Replacements in a minibinder against a DUF4326 domain-containing protein

The target is a DUF4326 domain-containing protein.

Target sequence: METTVVRLRRQGGKVVQDCDVYIGRRCNMGGWNLPESKWANPFKIGTDGTRDEVIQKYYNHIVSKPELISSLHELRGKRLGCWCKPNPCHGDILLYILQQYSNTQS

Starting binder: GEEEEEEDADEEAERRGGHGSSREALREIARTLRNFRRPLREFIRLLRLFRRVPDRDSRAGRRIRRRIRLARFMARMFRRDLIRLIRRYLRAQ

Computed backbone of the complex, before any changes:
Amino acid sequence: METTVVRLRRQGGKVVQDCDVYIGRRCNMGGWNLPESKWANPFKIGTDGTRDEVIQKYYNHIVSKPELISSLHELRGKRLGCWCKPNPCHGDILLYILQQYSNTQS
Amino acid sequence: GEEEEEEDADEEAERRGGHGSSREALREIARTLRNFRRPLREFIRLLRLFRRVPDRDSRAGRRIRRRIRLARFMARMFRRDLIRLIRRYLRAQ
């Protein structure tokens, strides 16, 4: 099963794109009630830099935290839900890191 | 793994040398260069693999293409960060 990043969507009050693991910040809007994910990007575009810069900061954030690294298996084969697609985002970092740690486990 | 343990030992040895912020900047540049080379090598490997796919529009072909795009994105990201770090180091000299 390939891990993917999907944009959560609702239409007419119904969920038309869901996810297996939410990777975003707390969201209580648009009919959603999603607690903050431990995978959320703590860096904000604008305040913390451009889109590319906050994505880079996210990479350093994840690789510096052993508790997140040890939890990466939770994401394998899952649809990772965010709000950013089709733009690049922290979900792309997670896809990349999953490849790196999968290659070293065997 | 073992590679991570060897890197940590090298960083610790240089920290014990007590050579200040210039050495720390060069270590960050070196680390970022390693981070750049990894997705760059993966990008090249995936391009070679993609040449062998019989049907590029198959599930396998589409998966390889997505991985190529991701590897390129990561390599470009680390290259940009590397350039920034080098410029910062040179300004501080």

Every binding outcome here is judged from the interfaces of predicted structures, so neither structures nor outcomes are measured.

Mutant 1. F73L/R80I changes two residues in the binder's second helix: F73 rests against target I55 and P88, and R80 forms a salt bridge with target D52. The binder is expected to bind far less tightly, so the start remains the working design. L73 trades target I55 for D92, while I80 only grazes D52. Binder R76 takes over the salt bridge, apparently without making up for the lost charge and ring.

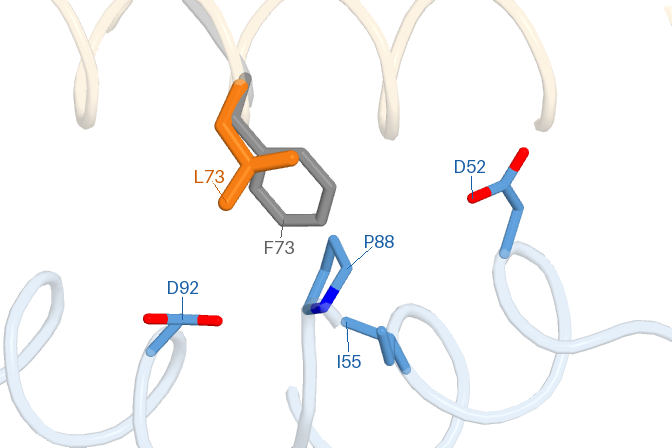
F73L beside target D52, I55, P88 and D92, with the old side chain gray, the new one orange and target residues blue. Each close-up shows one of several predicted models, with close polar atoms joined by dashes; a bond that most other predictions lack is treated as absent in the text.

Mutant 2. R38K/R63M/F78W/D81N alters contacts with target Q100 (from R38), E2 (from R63), Y59 (from F78) and Q56 (from F78 and D81). The mutant likely ranks far below the working design as a binder and is dropped. It cannot be placed reliably on the target. Tryptophan may be too bulky at 78, but no single replacement can be blamed.

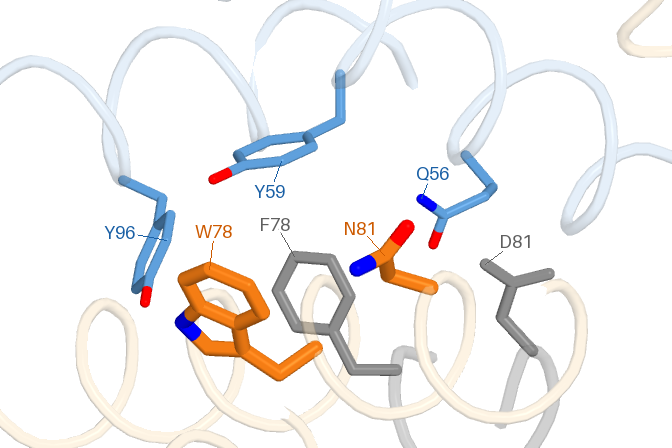
F78W/D81N laid onto the working design's pose, with target Q56, Y59 and Y96.

Mutant 3. R38I/P39A/M74V/M77L spans both helices. R38 meets target Q100 and P39 target Y96, while the methionines together cover target I55, Q56, I93 and Y96. The probable effect on binding is a large impairment, and the working design stays. No dependable complex emerges. Shortening both flexible methionines at once may leave this largely hydrophobic patch poorly covered.

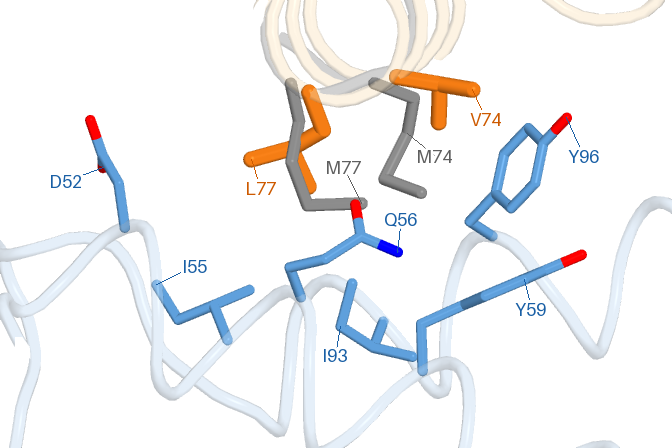
M74V/M77L superimposed on the earlier pose, with target D52, I55, Q56, Y59, I93 and Y96.

Mutant 4. M74V/D81N replaces a methionine lying against target I93 and Y96 and an aspartate touching target Q56. The complex is predicted to form far more readily, and this becomes the working design. V74 keeps target Y96. N81 hydrogen-bonds to target Q56 and the D52 backbone and touches E53, while binder T32 and N35 gain hydrogen bonds to target Q56 and N60, respectively. Swapping a negative charge for a hydrogen-bond donor beside two acids plausibly helps, though neither replacement is tested alone.

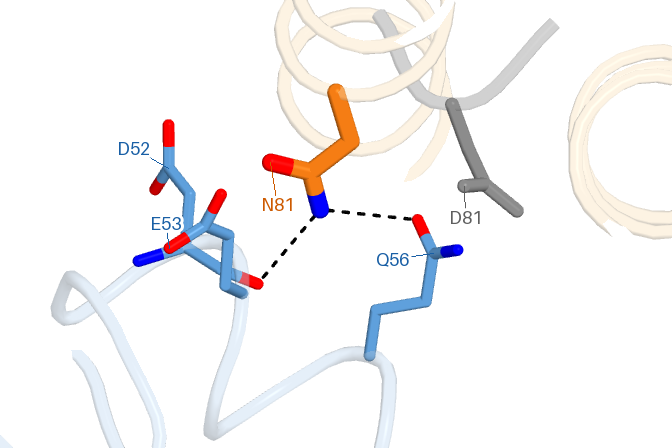
D81N with target D52, E53 and Q56.

Mutant 5. In E11F/R31L/L70Q/R88Q, E11 has no lasting partner, R31 touches target N60, L70 sits against target D92, L95 and Y96, and R88 pairs with target E53. Against the working design, the computed outcome is strongly negative for binding, and nothing is kept. The binder shifts, Q70 retains only target L95, L31 skims target N60, and Q88 disengages. Losing both hydrophobic packing and a salt bridge is a likely cause.

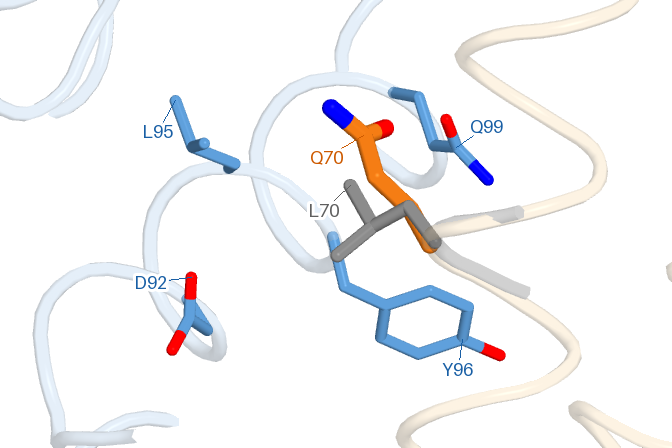
L70Q with target D92, L95, Y96 and Q99.

Mutant 6. E11D/E28I changes two first-helix glutamates: E11 makes no stable contact, and E28 brushes target Q56 and N60. Binding is expected to be less tight, so the pair is discarded. Neither new residue engages the target. Isoleucine cannot hydrogen-bond to those amides, but so small a contact change hardly explains the result.

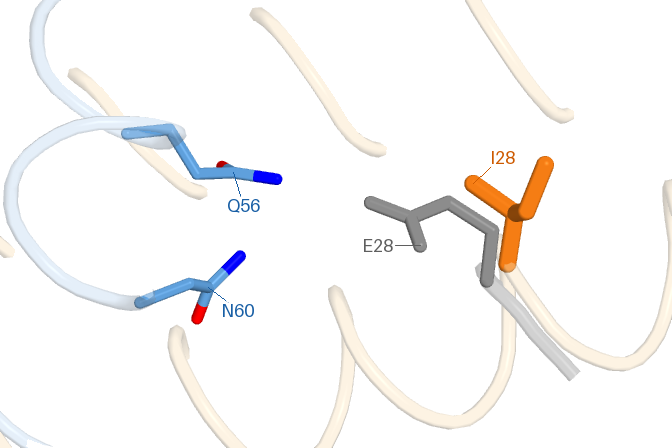
E28I with target Q56 and N60.

Mutant 7. R67S/L70F/F78Y/R80F runs along the second helix. R67 makes a backbone hydrogen bond with target Q99, L70 meets target D92, L95 and Y96, F78 meets target Q56 and Y59, and R80 pairs with target D52. The mutant likely ranks below the working design and is set aside. It docks differently: F70 lies on target D52, E53 and Q56, Y78 on I55 and P88, and F80 on L95, Y96 and Q99, leaving S67 free. The new aromatic pattern seems to favor another, poorer arrangement.

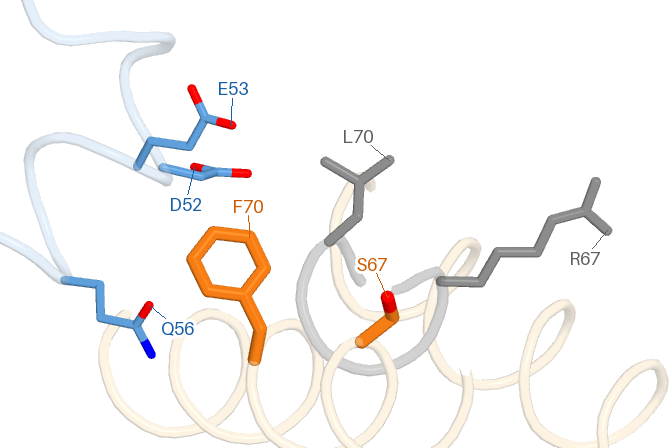
R67S/L70F with target D52, E53 and Q56, the old binder laid onto the new pose.

Mutant 8. In R66L/R67F/M77N/N81D, R66 grazes target E2, R67 holds target Q99, M77 lies against target D52 and I55, and N81 hydrogen-bonds to target D52 and Q56. Severe impairment is predicted, and the working design stands. The model finds no convincing placement. Restoring an acid at 81 and making 77 polar could both contribute.

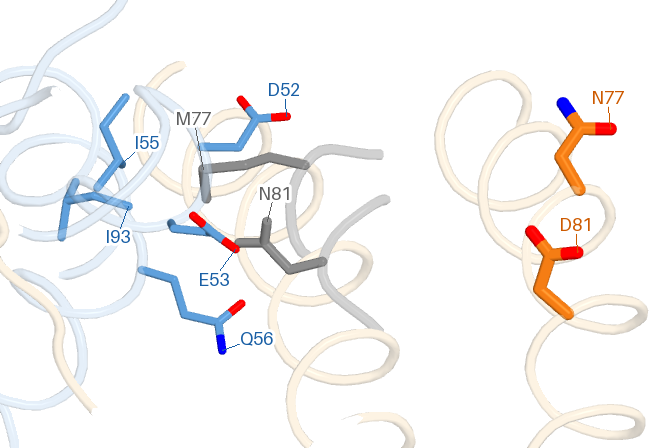
M77N/N81D overlaid on the earlier pose, with target D52, E53, I55, Q56 and I93.

Mutant 9. R31A/R63Y/A71S/F78M affects R31 on target N60 and F78 on target Q56 and Y59, plus faint contacts of R63 with target E2 and A71 with target Q99. The complex is modelled as forming less readily, so none carries forward. In a shifted pose, A31 and Y63 are unengaged, S71 hydrogen-bonds to target Q99, and M78 keeps only target Y59. Thinner packing around target Q56 and N60 may outweigh the new bond.

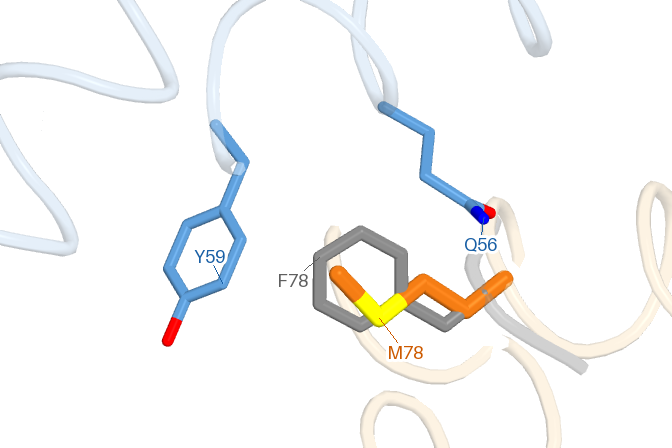
F78M with target Q56 and Y59.

Mutant 10. In T32I/R63P/F73W/R88E, T32 hydrogen-bonds to target Q56, R63 skims target E2, F73 covers target P88 and D92, and R88 pairs with target E53. The computed comparison is sharply negative for binding, and the mutant is dropped. The pose moves and W73 adds target I55 and I93, but I32 loses the hydrogen bond, and P63 and E88 lack partners. Proline may disturb the helix, and E88 may repel target E53.

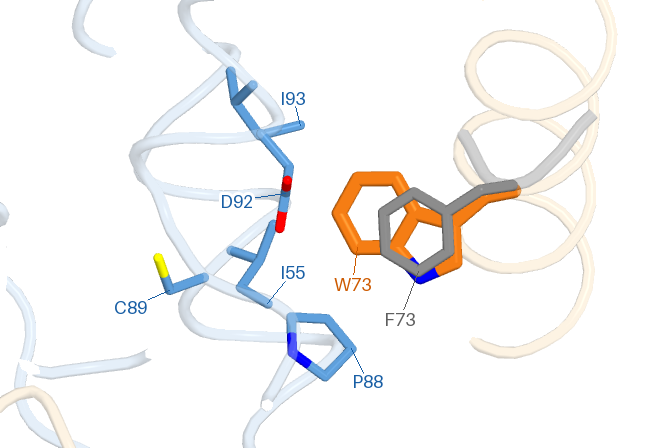
F73W with target I55, P88, C89, D92 and I93.

Mutant 11. E42F/A71F puts rings where E42 lightly touches target Q99, Q100 and N103 and A71 just reaches target Q99. The binder is expected to bind much less tightly, leaving the working design unchanged. F42 presses on target Q99 and Q100 and F71 on target Y96, but the binder shifts and its R67 loses the backbone hydrogen bond to target Q99. The added bulk probably pushes the helices out of position.

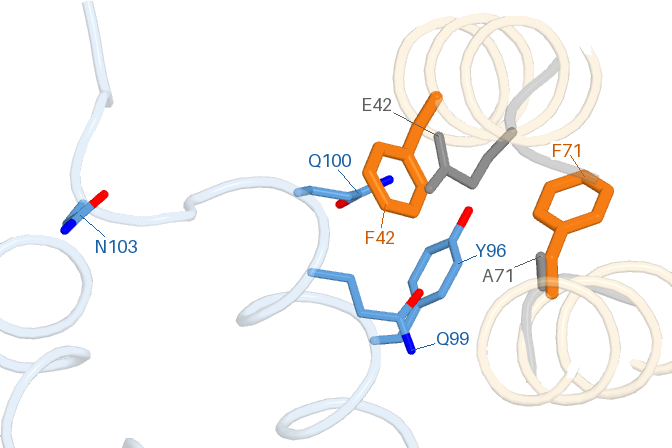
E42F/A71F with target Y96, Q99, Q100 and N103.

Mutant 12. D8Y/L70W/R80K/N81R replaces the unengaged D8, L70 on target D92, L95 and Y96, R80 paired with target D52, and N81 bonded to target D52 and Q56. The mutant likely ranks far below the working design and is discarded. Its position on the target is uncertain. Tryptophan and arginine may be too large for sites that accommodate leucine and asparagine.

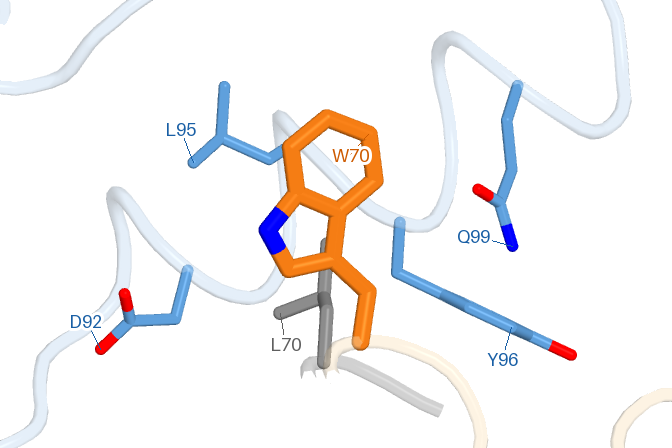
L70W with target D92, L95, Y96 and Q99.

Mutant 13. In L46F/R67Q/M77Q/R80I, L46 brushes target Q99, R67 bonds to it, M77 meets target D52 and I55, and R80 pairs with target D52. A large impairment of binding is probable, so the working design stays. Although the pose shifts, F46 and Q67 preserve the old contacts, Q77 adds a hydrogen bond to target D52, and I80 leans on that same residue. The missing salt bridge and a polar group beside target I55 are plausible costs.

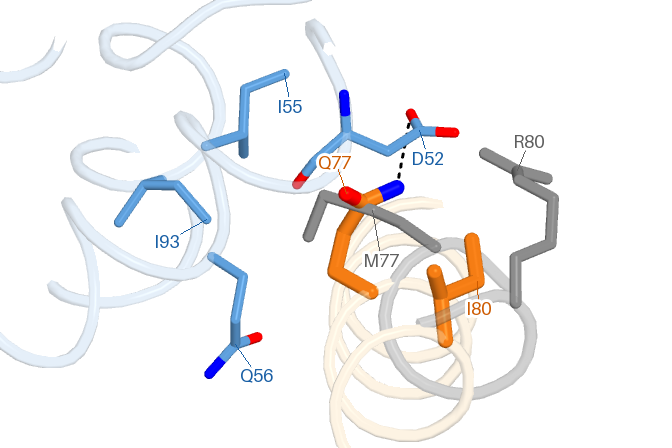
M77Q/R80I with target D52, I55, Q56 and I93.

Mutant 14. T32K/E42R/R63K/F73D changes T32, bonded to target Q56, and F73, on target P88 and D92, along with E42 near target Q99, Q100 and N103 and R63 near target E2. The complex is predicted to form about as readily, and the mutant is not adopted. R42 meets target Q100 and K63 target E2, while K32 loses the hydrogen bond and D73 disengages. Gains may offset losses, and the ring at 73 appears dispensable here.

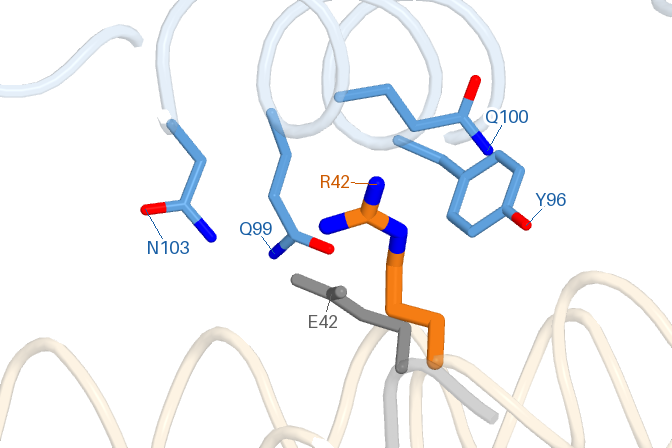
E42R with target Y96, Q99, Q100 and N103.

Mutant 15. Among the residues changed by A13M/R16K/V74A/L85Y, only V74 has a steady partner, target Y96. The computed outcome is positive for binding, and this becomes the working design. A74 still touches target Y96, Y85 reaches target E53, and M13 and K16 stay unengaged. Binder E28 gains a hydrogen bond to target Q56, though L70 leaves target Y96. A smaller residue at 74 may let the helices settle while tyrosine extends the interface, but their contributions cannot be separated.

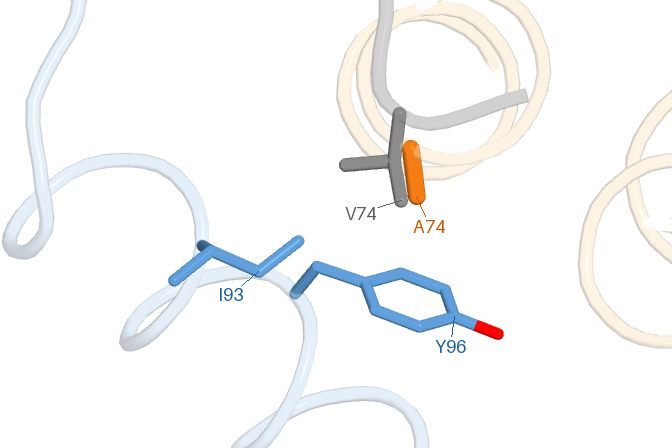
V74A with target I93 and Y96.

Mutant 16. R38E/F73W replaces an arginine that hydrogen-bonds to target Y59 and touches Q100, and a ring on target P88, D92 and I93. The binder is expected to bind about as tightly, so the working design is retained. E38 hydrogen-bonds to target Y59 and Y96, and W73 adds target I55, but binder M77 loses target Q56 and I93. Contacts seem to be redistributed with little net gain.

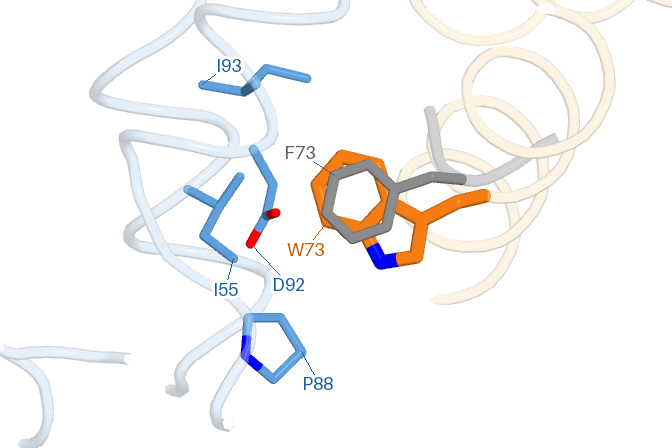
F73W with target I55, P88, D92 and I93.

Mutant 17. E5I/E42V removes two first-helix acids, E5 without a stable partner and E42 just reaching target Q99. For binding this is a probable wash, and neither is kept. I5 remains free and V42 only skims target Q99 and Q100, suggesting that both positions are peripheral. Binder R38 loses target Y59 and Q100 at no evident cost.

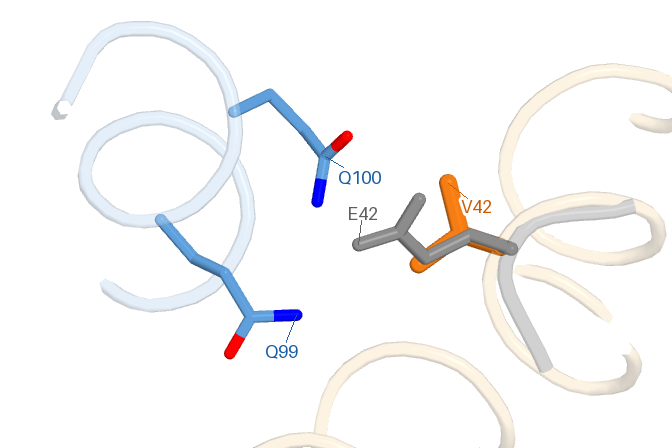
E42V with target Q99 and Q100.

The best design overall is mutant 15, which carries A13M/R16K/M74A/D81N/L85Y relative to the start. It is predicted to bind far better than the starting binder, with a confidently modelled interface.

Final binder: GEEEEEEDADEEMERKGGHGSSREALREIARTLRNFRRPLREFIRLLRLFRRVPDRDSRAGRRIRRRIRLARFAARMFRRNLIRYIRRYLRAQ

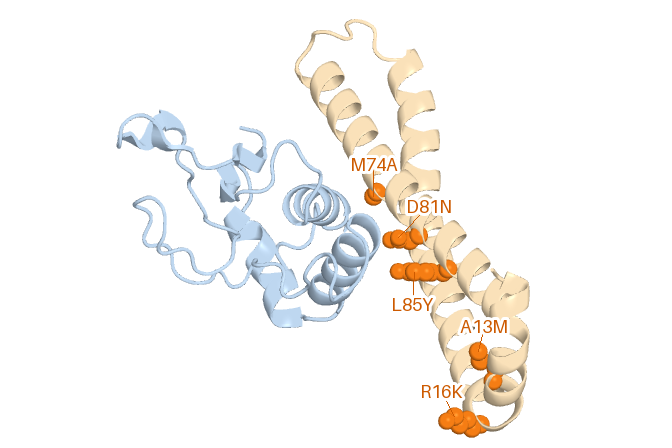
The final complex, with the target pale blue, the binder pale orange and side chains that differ from the start as orange spheres.

The predictions favor a second helix that lays hydrophobic side chains across target I55, Y59, I93, L95 and Y96: leucine at binder position 70, a small residue at 74, methionine at 77 and phenylalanine at 78. Target D52 and E53 are best met by binder R80 and R88 for salt bridges, a neutral amide at 81 and possibly tyrosine at 85. On the first helix, polar E28, R31, T32 and N35 supply hydrogen bonds to target Q56 and N60. Binder positions 38, 42 and 73 tolerate quite different side chains in some combinations.

The predictions disfavor acids at binder 81 or 88, loss of arginine at 80, polar residues at 70 or 77, and aromatic bulk at 70 or 71. Every mutant combines replacements, so these preferences for single positions remain inferences.